# Editing a nanobody against a methyltransferase type 11 domain-containing protein

Target, a methyltransferase type 11 domain-containing protein: MKIVLGAGRTSFSGWVSTQQNELNLLNRKKFEQRFSENSIDAMLAEHVWEHMAMEDGIIAAQNCYDFLKPGGYLRCAVPDAYFRNEEYQKLVQVGGPGPADHAAATHKIVYNYHTFSQVFKKAGFEVDLLEYCDEEGNFHYTYWNEDDGKVGRSFRYDTRNSMNKLGMVSVIIDAKKPLVMTLSSYK

Starting nanobody binder, numbered sequentially like the target: QVQLQESGGGLVQPGGSLRLSCAASGRTSGILQMSWFRQAPGKEREFVAVARLITGSTFYADSVQGRFTVSRDDAKNTVYLQMNSLKPEDTAVYYCAIDLLTVKPGEFDYWGQGTQVTVSS

This is the structural model for those sequences.
């Protein structure tokens, strides 16, 4: 089974959409009501973690970890604090661009690839970086298959991006649950 | 500063039981999880069990599943490892480790000194 966390209006063939009110990532009992531990093949969360404080993001990651199969993964995307675009940073900042009804109005944090990776490493995941900006603002990209979880606000799939100019990027990771629990899995 | 004290190790015959304790003291607010690891001579340290103190879950390495049980006493900031049906392969130094609810690169926040468990005839 593959699930989308905080799906909103999105739907993907072969994925079960879930909403915040159905599956509260901070509430383990909501997971237990729908799923068994170690039962889920893959999870996809596009622009979900920035709406939680970092500590809550760790708790959410622990809940996801427990319900993924060994070898399963969570593909996560959030706005990128290192992307050097002033209009973008104004849009994604804590509290958003101003209007209370803007989706970003409830942003609580703006992650970079270091801080985002550490949330999931703290929960026991091994983290692969798929898209991110480095400390100098340079964009990095590794091929990822959309059939494994499509991120719309990404290098290839956001129409605000063109050959010569990036307009919308995310930190995109695959957080992988190890097949065998090791010391490094708890770093 | 957090201090960790493991206890309860010793010598036991195969098939026997031991109960390990890990007591945390000092500034212990915000503990995310308490874990057990072990290291046999000539081997790398390996995961045994974890108690997730905020979410309430526990889980175990495959090698100990069904034989070992983690329990906790939140009032004492203590985690226990009940080890039943012990085998010679369980012989190791057992370590307690704590993570706090903070983000810190690449390490557990605190480790105990370890307690020896020896399973031998």
């Amino acid at each position: 089974m593959k699930i989308v966390l905080g799906a909103g209006r999105t739907s993907f063939s072969g994925w079960v959409s879930t909403q915040q009110n159905e599956l509260n990532l901070l509430n383990r009992k909501k997971f237990e009501q729908r799923f068994s531990e170690n039962s889920i093949d893959a999870m996809l969360a596009e622009h979900v973690w920035e709406h939680m404080a970092m500590e809550d993001g760790i708790i959410a990651a622990q809940n996801c970890y427990d319900f993924l199969k060994p070898g399963g993964y969570l593909r996560c995307a959030v706005p990128d604090a290192y992307f050097r675009n002033e209009e973008y940073q104004k849009l994604v900042q804590v509290g958003g661009p101003g209007p209370a009804d803007h989706a970003a109005a409830t942003h609580k944090i703006v992650y970079n690839y270091h801080t985002f990776s550490q949330v999931f490493k703290k929960a026991g995941f091994e983290v692969d970086l798929l898209e991110y900006c480095d400390e100098e603002g340079n964009f990095h990209y590794t091929y990822w298959n959309e059939d494994d979880g499509k991120v719309g606000r990404s290098f290839r799939y956001d129409t605000r991006n063109s050959m010569n100019k990036l307009g919308m990027v995310s930190v995109i990771i695959d957080a992988k649950k190890p097949l065998v629990m090791t010391l490094s899995s708890y770093k | 500063q957090v201090q960790l004290q493991e206890s309860g190790g010793g010598l036991v015959q195969p098939g026997g039981s031991l109960r390990l304790s890990c007591a945390a003291s000092g500034r212990t607010s915000g503990i995310l999880q308490m874990s057990w690891f072990r290291q046999a001579p000539g081997k790398e340290r390996e995961f045994v069990a974890v108690a997730r103190l905020i979410t309430g879950s526990t889980f175990y390495a495959d090698s100990v599943q069904g034989r070992f049980t983690v329990s906790r006493d939140d009032a004492k900031n203590t985690v226990y490892l009940q080890m039943n049906s012990l085998k010679p392969e369980d012989t190791a130094v057992y370590y307690c480790a704590i993570d706090l609810l903070t983000v810190k690169p690449g390490e557990f926040d605190y480790w105990g000194q370890g307690t020896q468990v020896t399973v031998s005839s």

All structures, and all gains, losses and ties in binding, were computed rather than measured.

## The CDR3 loop

G106L in the binder produced tighter predicted binding than the starting design. Like the glycine before it, Leu106 in CDR3 only grazed target Gln118, so its own contacts did not explain the gain. Elsewhere, binder Phe47 and Phe59 picked up contacts with the target's C-terminal tail, while Phe37 lost one. This mutant became the parent, the design on which further edits were made.

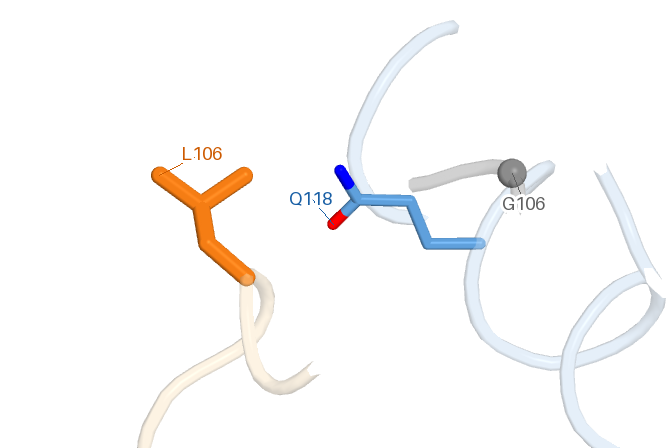
G106L near target Gln118, with the old side chain gray, the new one orange and target residues blue. The close-ups each come from a single predicted structure, whose polar contacts are dashed; the description keeps to bonds found in a majority of the models.

Relative to the parent, P105S + F108Y strengthened the predicted association. Binder Pro105 had hardly reached the target, whereas Ser105 made a backbone hydrogen bond with target Lys122, perhaps helped by the release of proline's ring constraint. The aromatic ring at binder position 108 moved from target Tyr186 to Ser185. Neither edit was tested alone, and both were kept.

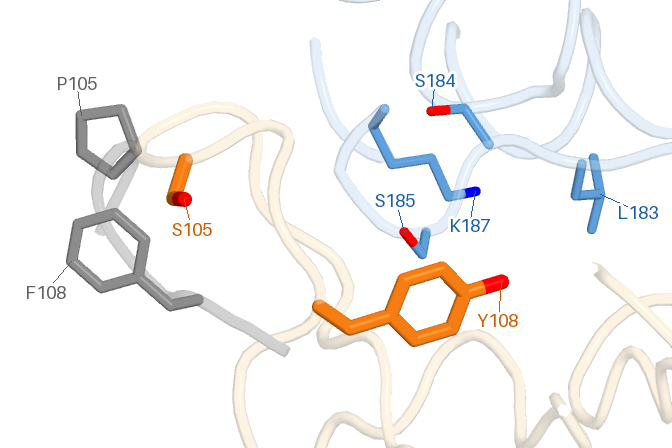
P105S + F108Y, shown with target Leu183, Ser184, Ser185 and Lys187.

With V103I, predicted binding held steady. Binder Val103 already lay against target Met54, Ile58 and Gln118, and the larger isoleucine also reached Thr115 and Val119. Binder Phe37 and Leu106 lost contacts with the tail, however, which may have offset the fuller hydrophobic packing. The parent was retained.

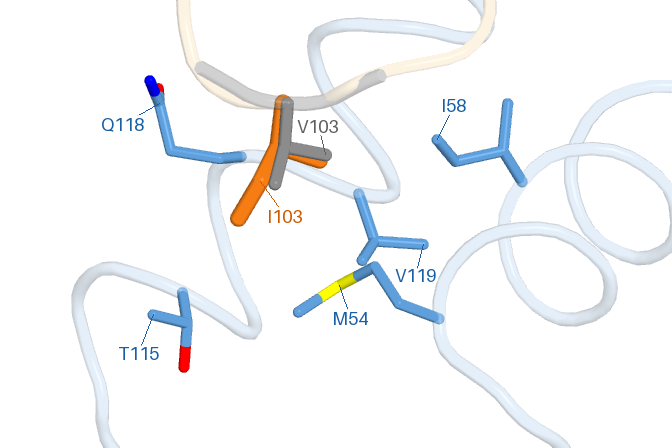
V103I among target Met54, Ile58, Thr115, Gln118 and Val119.

## CDR1 and its neighbors

L32F + Q33E + L106Y sharply reduced predicted binding, and no reliable complex emerged. In the parent, binder Leu32 rested on target Ile58, Gln62 and Lys122, and binder Gln33 hydrogen-bonded to Gln62. Binder Leu106 by now bridged target Gln118, Lys121, Lys122 and Lys187. Aromatic rings may have crowded either leucine site, but the cause was not isolated. The edits were dropped.

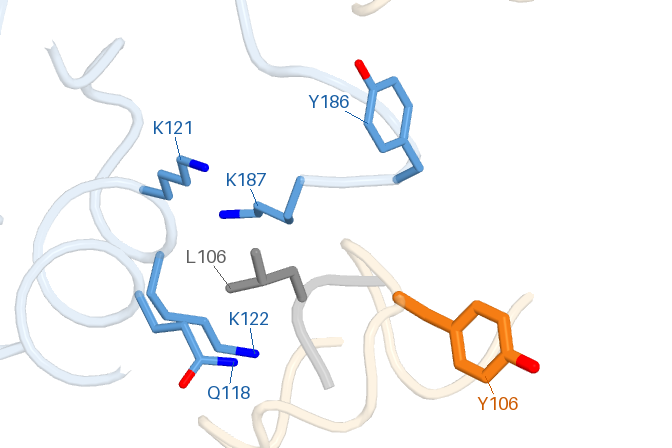
L106Y placed on the parent's pose, near target Gln118, Lys121, Lys122, Tyr186 and Lys187.

The modelled interaction suffered badly with L32S + S35W + V50D, and this mutant also lacked a dependable pose. Serine removed most of binder Leu32's nonpolar surface. Near target Leu183, the other edits put a bulky ring in place of binder Ser35 and a charge in place of Val50, which had packed against that leucine. Any of these could have been responsible, and none was kept.

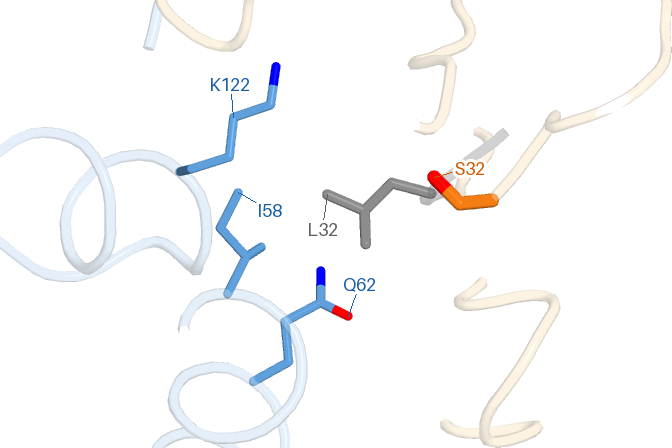
L32S placed on the parent's pose, beside target Ile58, Gln62 and Lys122.

## CDR2 and CDR3 along the target's helices

S57G + T102N + V103I produced tighter predicted binding than the parent. In CDR2, Gly57 gave up serine's hydrogen bond to target Asp66, while binder Arg52 gained packing against that aspartate. Binder Asn102 preserved the backbone hydrogen bond to target Lys122, and Ile103 again reached target Thr115 and Val119. Because V103I alone had been neutral, the gain probably required at least one of its partners. All three edits were carried forward.

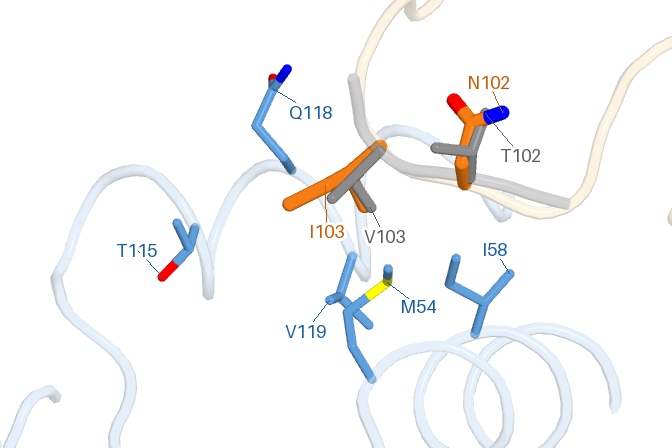
T102N and V103I, shown with target Met54, Ile58, Thr115, Gln118 and Val119.

I54N + T55I + Y108F weakened the predicted association. Binder Asn54 exchanged isoleucine's nonpolar contact with target Ile59 for a hydrogen bond to Gln62. Binder Ile55 lay on target Ile59 and Gln62, whereas threonine had met Arg28 and Asn63, and Phe108 shifted from target Lys187 to Leu183 and Tyr186. Binder Leu32 and Gln33 both lost hold of Gln62, suggesting that the new contacts displaced useful ones. The parent stood.

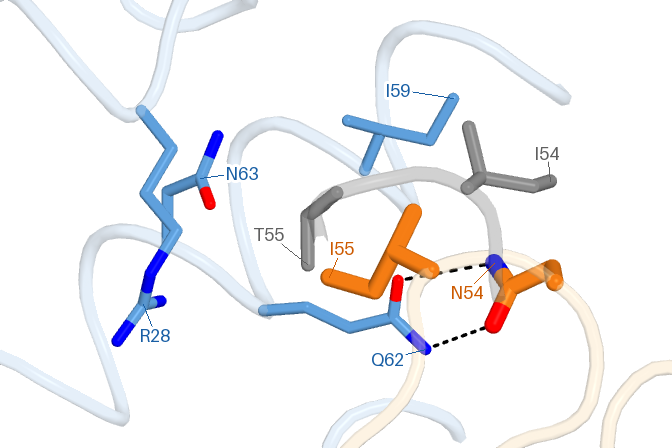
I54N and T55I near target Arg28, Ile59, Gln62 and Asn63.

For G57S + S105A, predicted binding deteriorated greatly. Binder Ser57 recovered its hydrogen bond to target Asp66, but Arg52 stopped packing there. Binder Ala105 lost the backbone hydrogen bond to target Lys122, and Leu106 also slipped off that lysine. Alanine has the same backbone groups as serine, so the loop had presumably shifted. The restored bond did not rescue the pair, which was discarded.

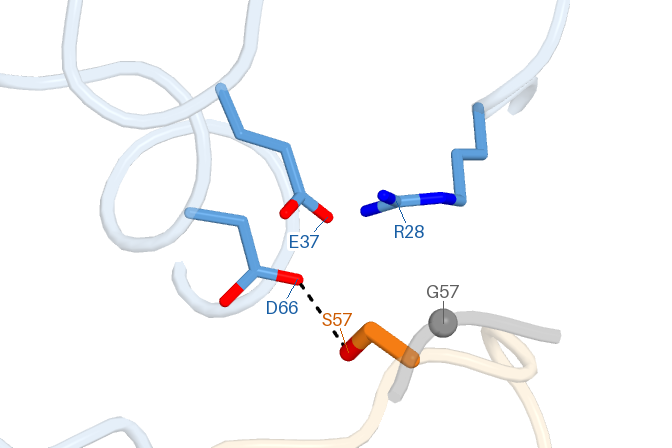
G57S with target Arg28, Glu37 and Asp66.

L32K + T55I + L106Q cut predicted binding steeply, leaving no trustworthy pose. Lysine brought a positive charge to binder position 32, next to target Lys122, and glutamine made position 106 polar where leucine had lain against target Gln118, Lys121 and Lys122. Isoleucine replaced binder Thr55 beside the polar target residues Arg28 and Asn63. Charge repulsion and lost packing were both plausible causes. The parent was unchanged.

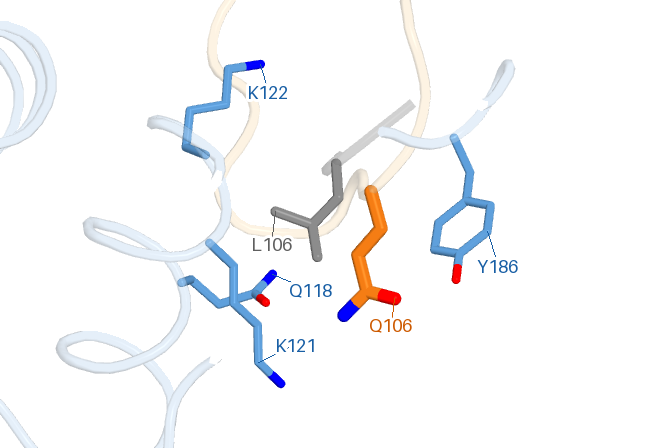
L106Q placed on the parent's pose, near target Gln118, Lys121, Lys122 and Tyr186.

The modelled interaction suffered with F59L + L101I + L106F, although every edit conserved hydrophobicity. Binder residue 59 left target Met181 for Tyr65 and Asp66, residue 101 lost target Ile58, and residue 106 lost target Lys122. Binder Ile103 also gave up its backbone hydrogen bond to target Gln118. Side-chain shape therefore seemed to matter at one or more of these sites, and the mutant was set aside.

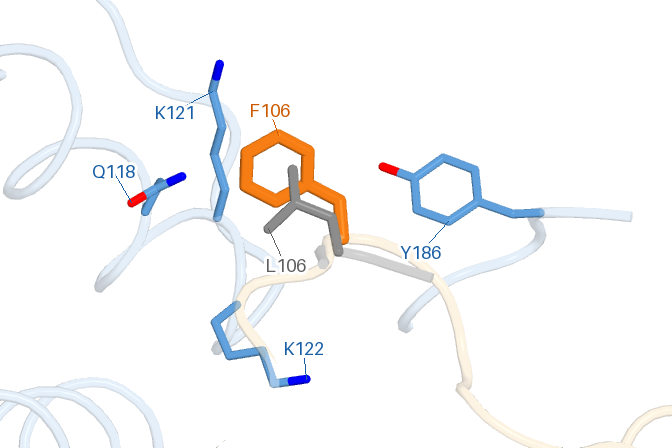
L106F beside target Gln118, Lys121, Lys122 and Tyr186.

## Target Gln62 and the C-terminal tail

Q33D in the binder produced predicted binding roughly equivalent to the parent's. The shorter, charged aspartate maintained glutamine's hydrogen bond to target Gln62, which may explain the tolerance, although binder Glu107 and Trp111 lost contacts with the tail. The edit was not adopted.

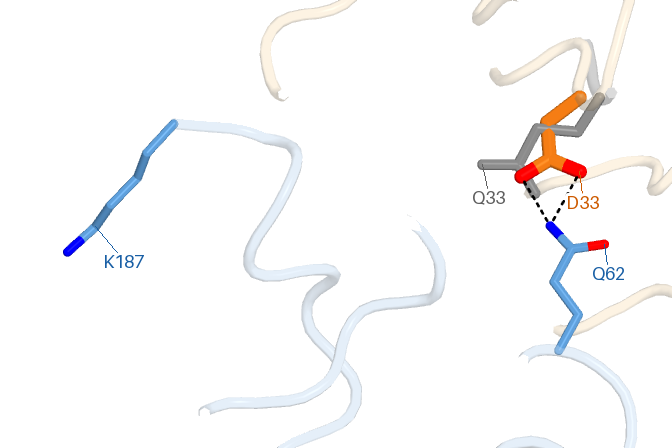
Q33D with target Gln62 and Lys187.

Relative to the parent, G30N + Q33D + E107G strengthened the predicted association. Binder position 30 made no lasting target contact with either residue, and Asp33 again bonded to target Gln62. Binder Glu107 had packed against target Tyr186, whereas Gly107 formed a backbone-to-backbone hydrogen bond with it. Glycine's flexibility may have allowed this pairing, but E107G was not tested alone. The triple mutant became the parent.

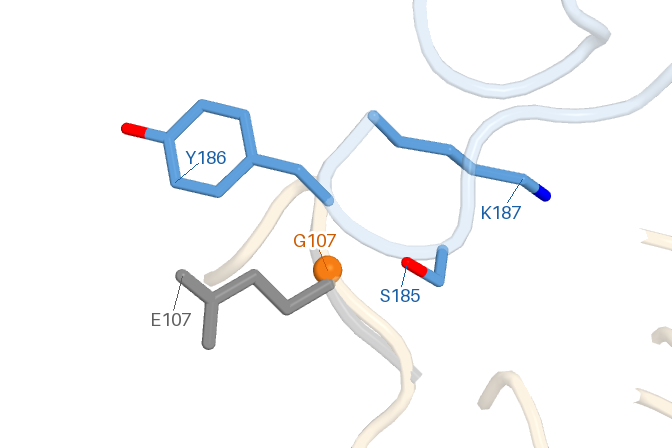
E107G beside target Ser185, Tyr186 and Lys187.

## Around target Lys122 and Asp66

With N102K, predicted binding deteriorated. Binder residue 102 kept its backbone hydrogen bond to target Lys122, but binder Phe37, Phe59 and Asp62 lost contacts with the tail. An added positive charge near Lys122 may have been unfavorable, though the local contacts did not explain the decline. Asparagine was retained.

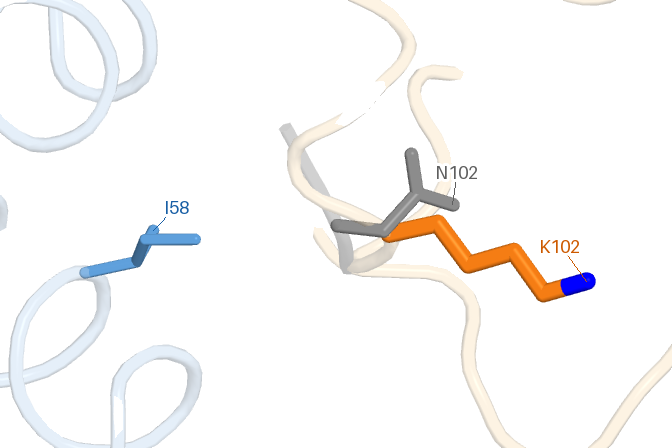
N102K near target Ile58.

G57D + T58R + Y108R greatly reduced predicted binding and yielded no credible complex. Aspartate put a negative charge at binder position 57, near target Asp66, and arginine replaced binder Thr58, which had only brushed target Glu37. A second arginine replaced the ring of binder Tyr108, which had rested on target Ser185 and Lys187. Like charges could have clashed at 57 or 108. The edits were rejected.

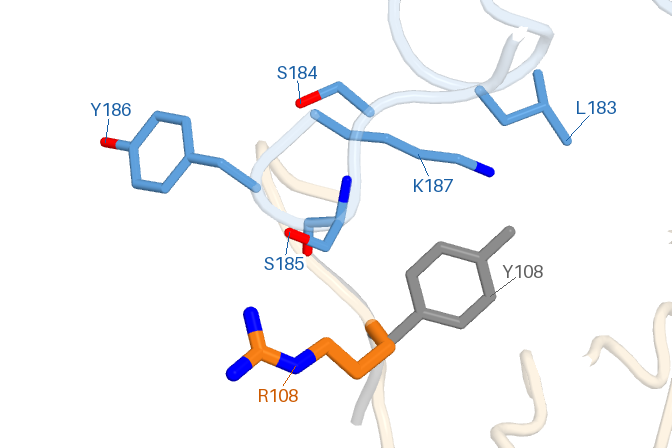
Y108R placed on the parent's pose, beside target residues Leu183 to Lys187.

The modelled interaction suffered severely with T55D + L100Q + D109N, and no convincing pose was found. Binder Thr55 had lightly touched target Arg28, Ile59, Gln62 and Asn63. Binder Leu100 had made a backbone hydrogen bond to target Lys122, and Asp109 had grazed the same lysine. Losing a nearby negative charge or disturbing CDR3 might have mattered, but these contacts could not identify the cause. The parent was kept.

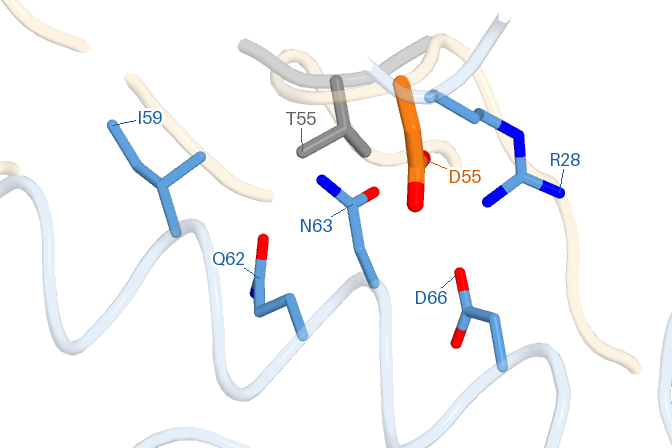
T55D placed on the parent's pose, near target Arg28, Ile59, Gln62, Asn63 and Asp66.

## What the target wants from a binder

The best design carried G30N + Q33D + S57G + T102N + V103I + P105S + G106L + E107G + F108Y. It had a confidently modelled interface and far better predicted binding than the start.

Final sequence: QVQLQESGGGLVQPGGSLRLSCAASGRTSNILDMSWFRQAPGKEREFVAVARLITGGTFYADSVQGRFTVSRDDAKNTVYLQMNSLKPEDTAVYYCAIDLLNIKSLGYDYWGQGTQVTVSS

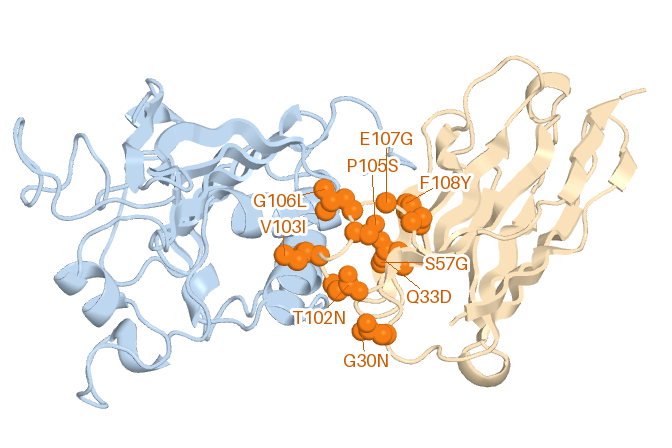
The final complex, with the target pale blue, the binder pale orange and side chains that differ from the start as orange spheres.

The predictions favored aliphatic side chains against the target's helices: binder Leu32, Leu101 and valine or isoleucine at 103 around target Ile58, Ile54 on target Ile59, and Leu106 on target Gln118 and Lys121. Target Lys122 anchored CDR3 through backbone hydrogen bonds with binder residues 100, 102 and 105 and a salt bridge with Asp99. Target Gln62 accepted glutamine or aspartate at binder position 33, and target Asp66 paired with binder Arg52, with glycine nearby at 57.

Along the target's tail, the favored design placed binder Phe37, Phe47, Val50, Phe59, Tyr108 and Trp111, with Gly107 bonding backbone to backbone.

The predictions disfavored lysine at binder position 102. They also disfavored mutants that replaced Leu32 or Leu106, or put like charges near target Asp66 or Lys187, although those edits came only in combinations and their individual costs remained uncertain.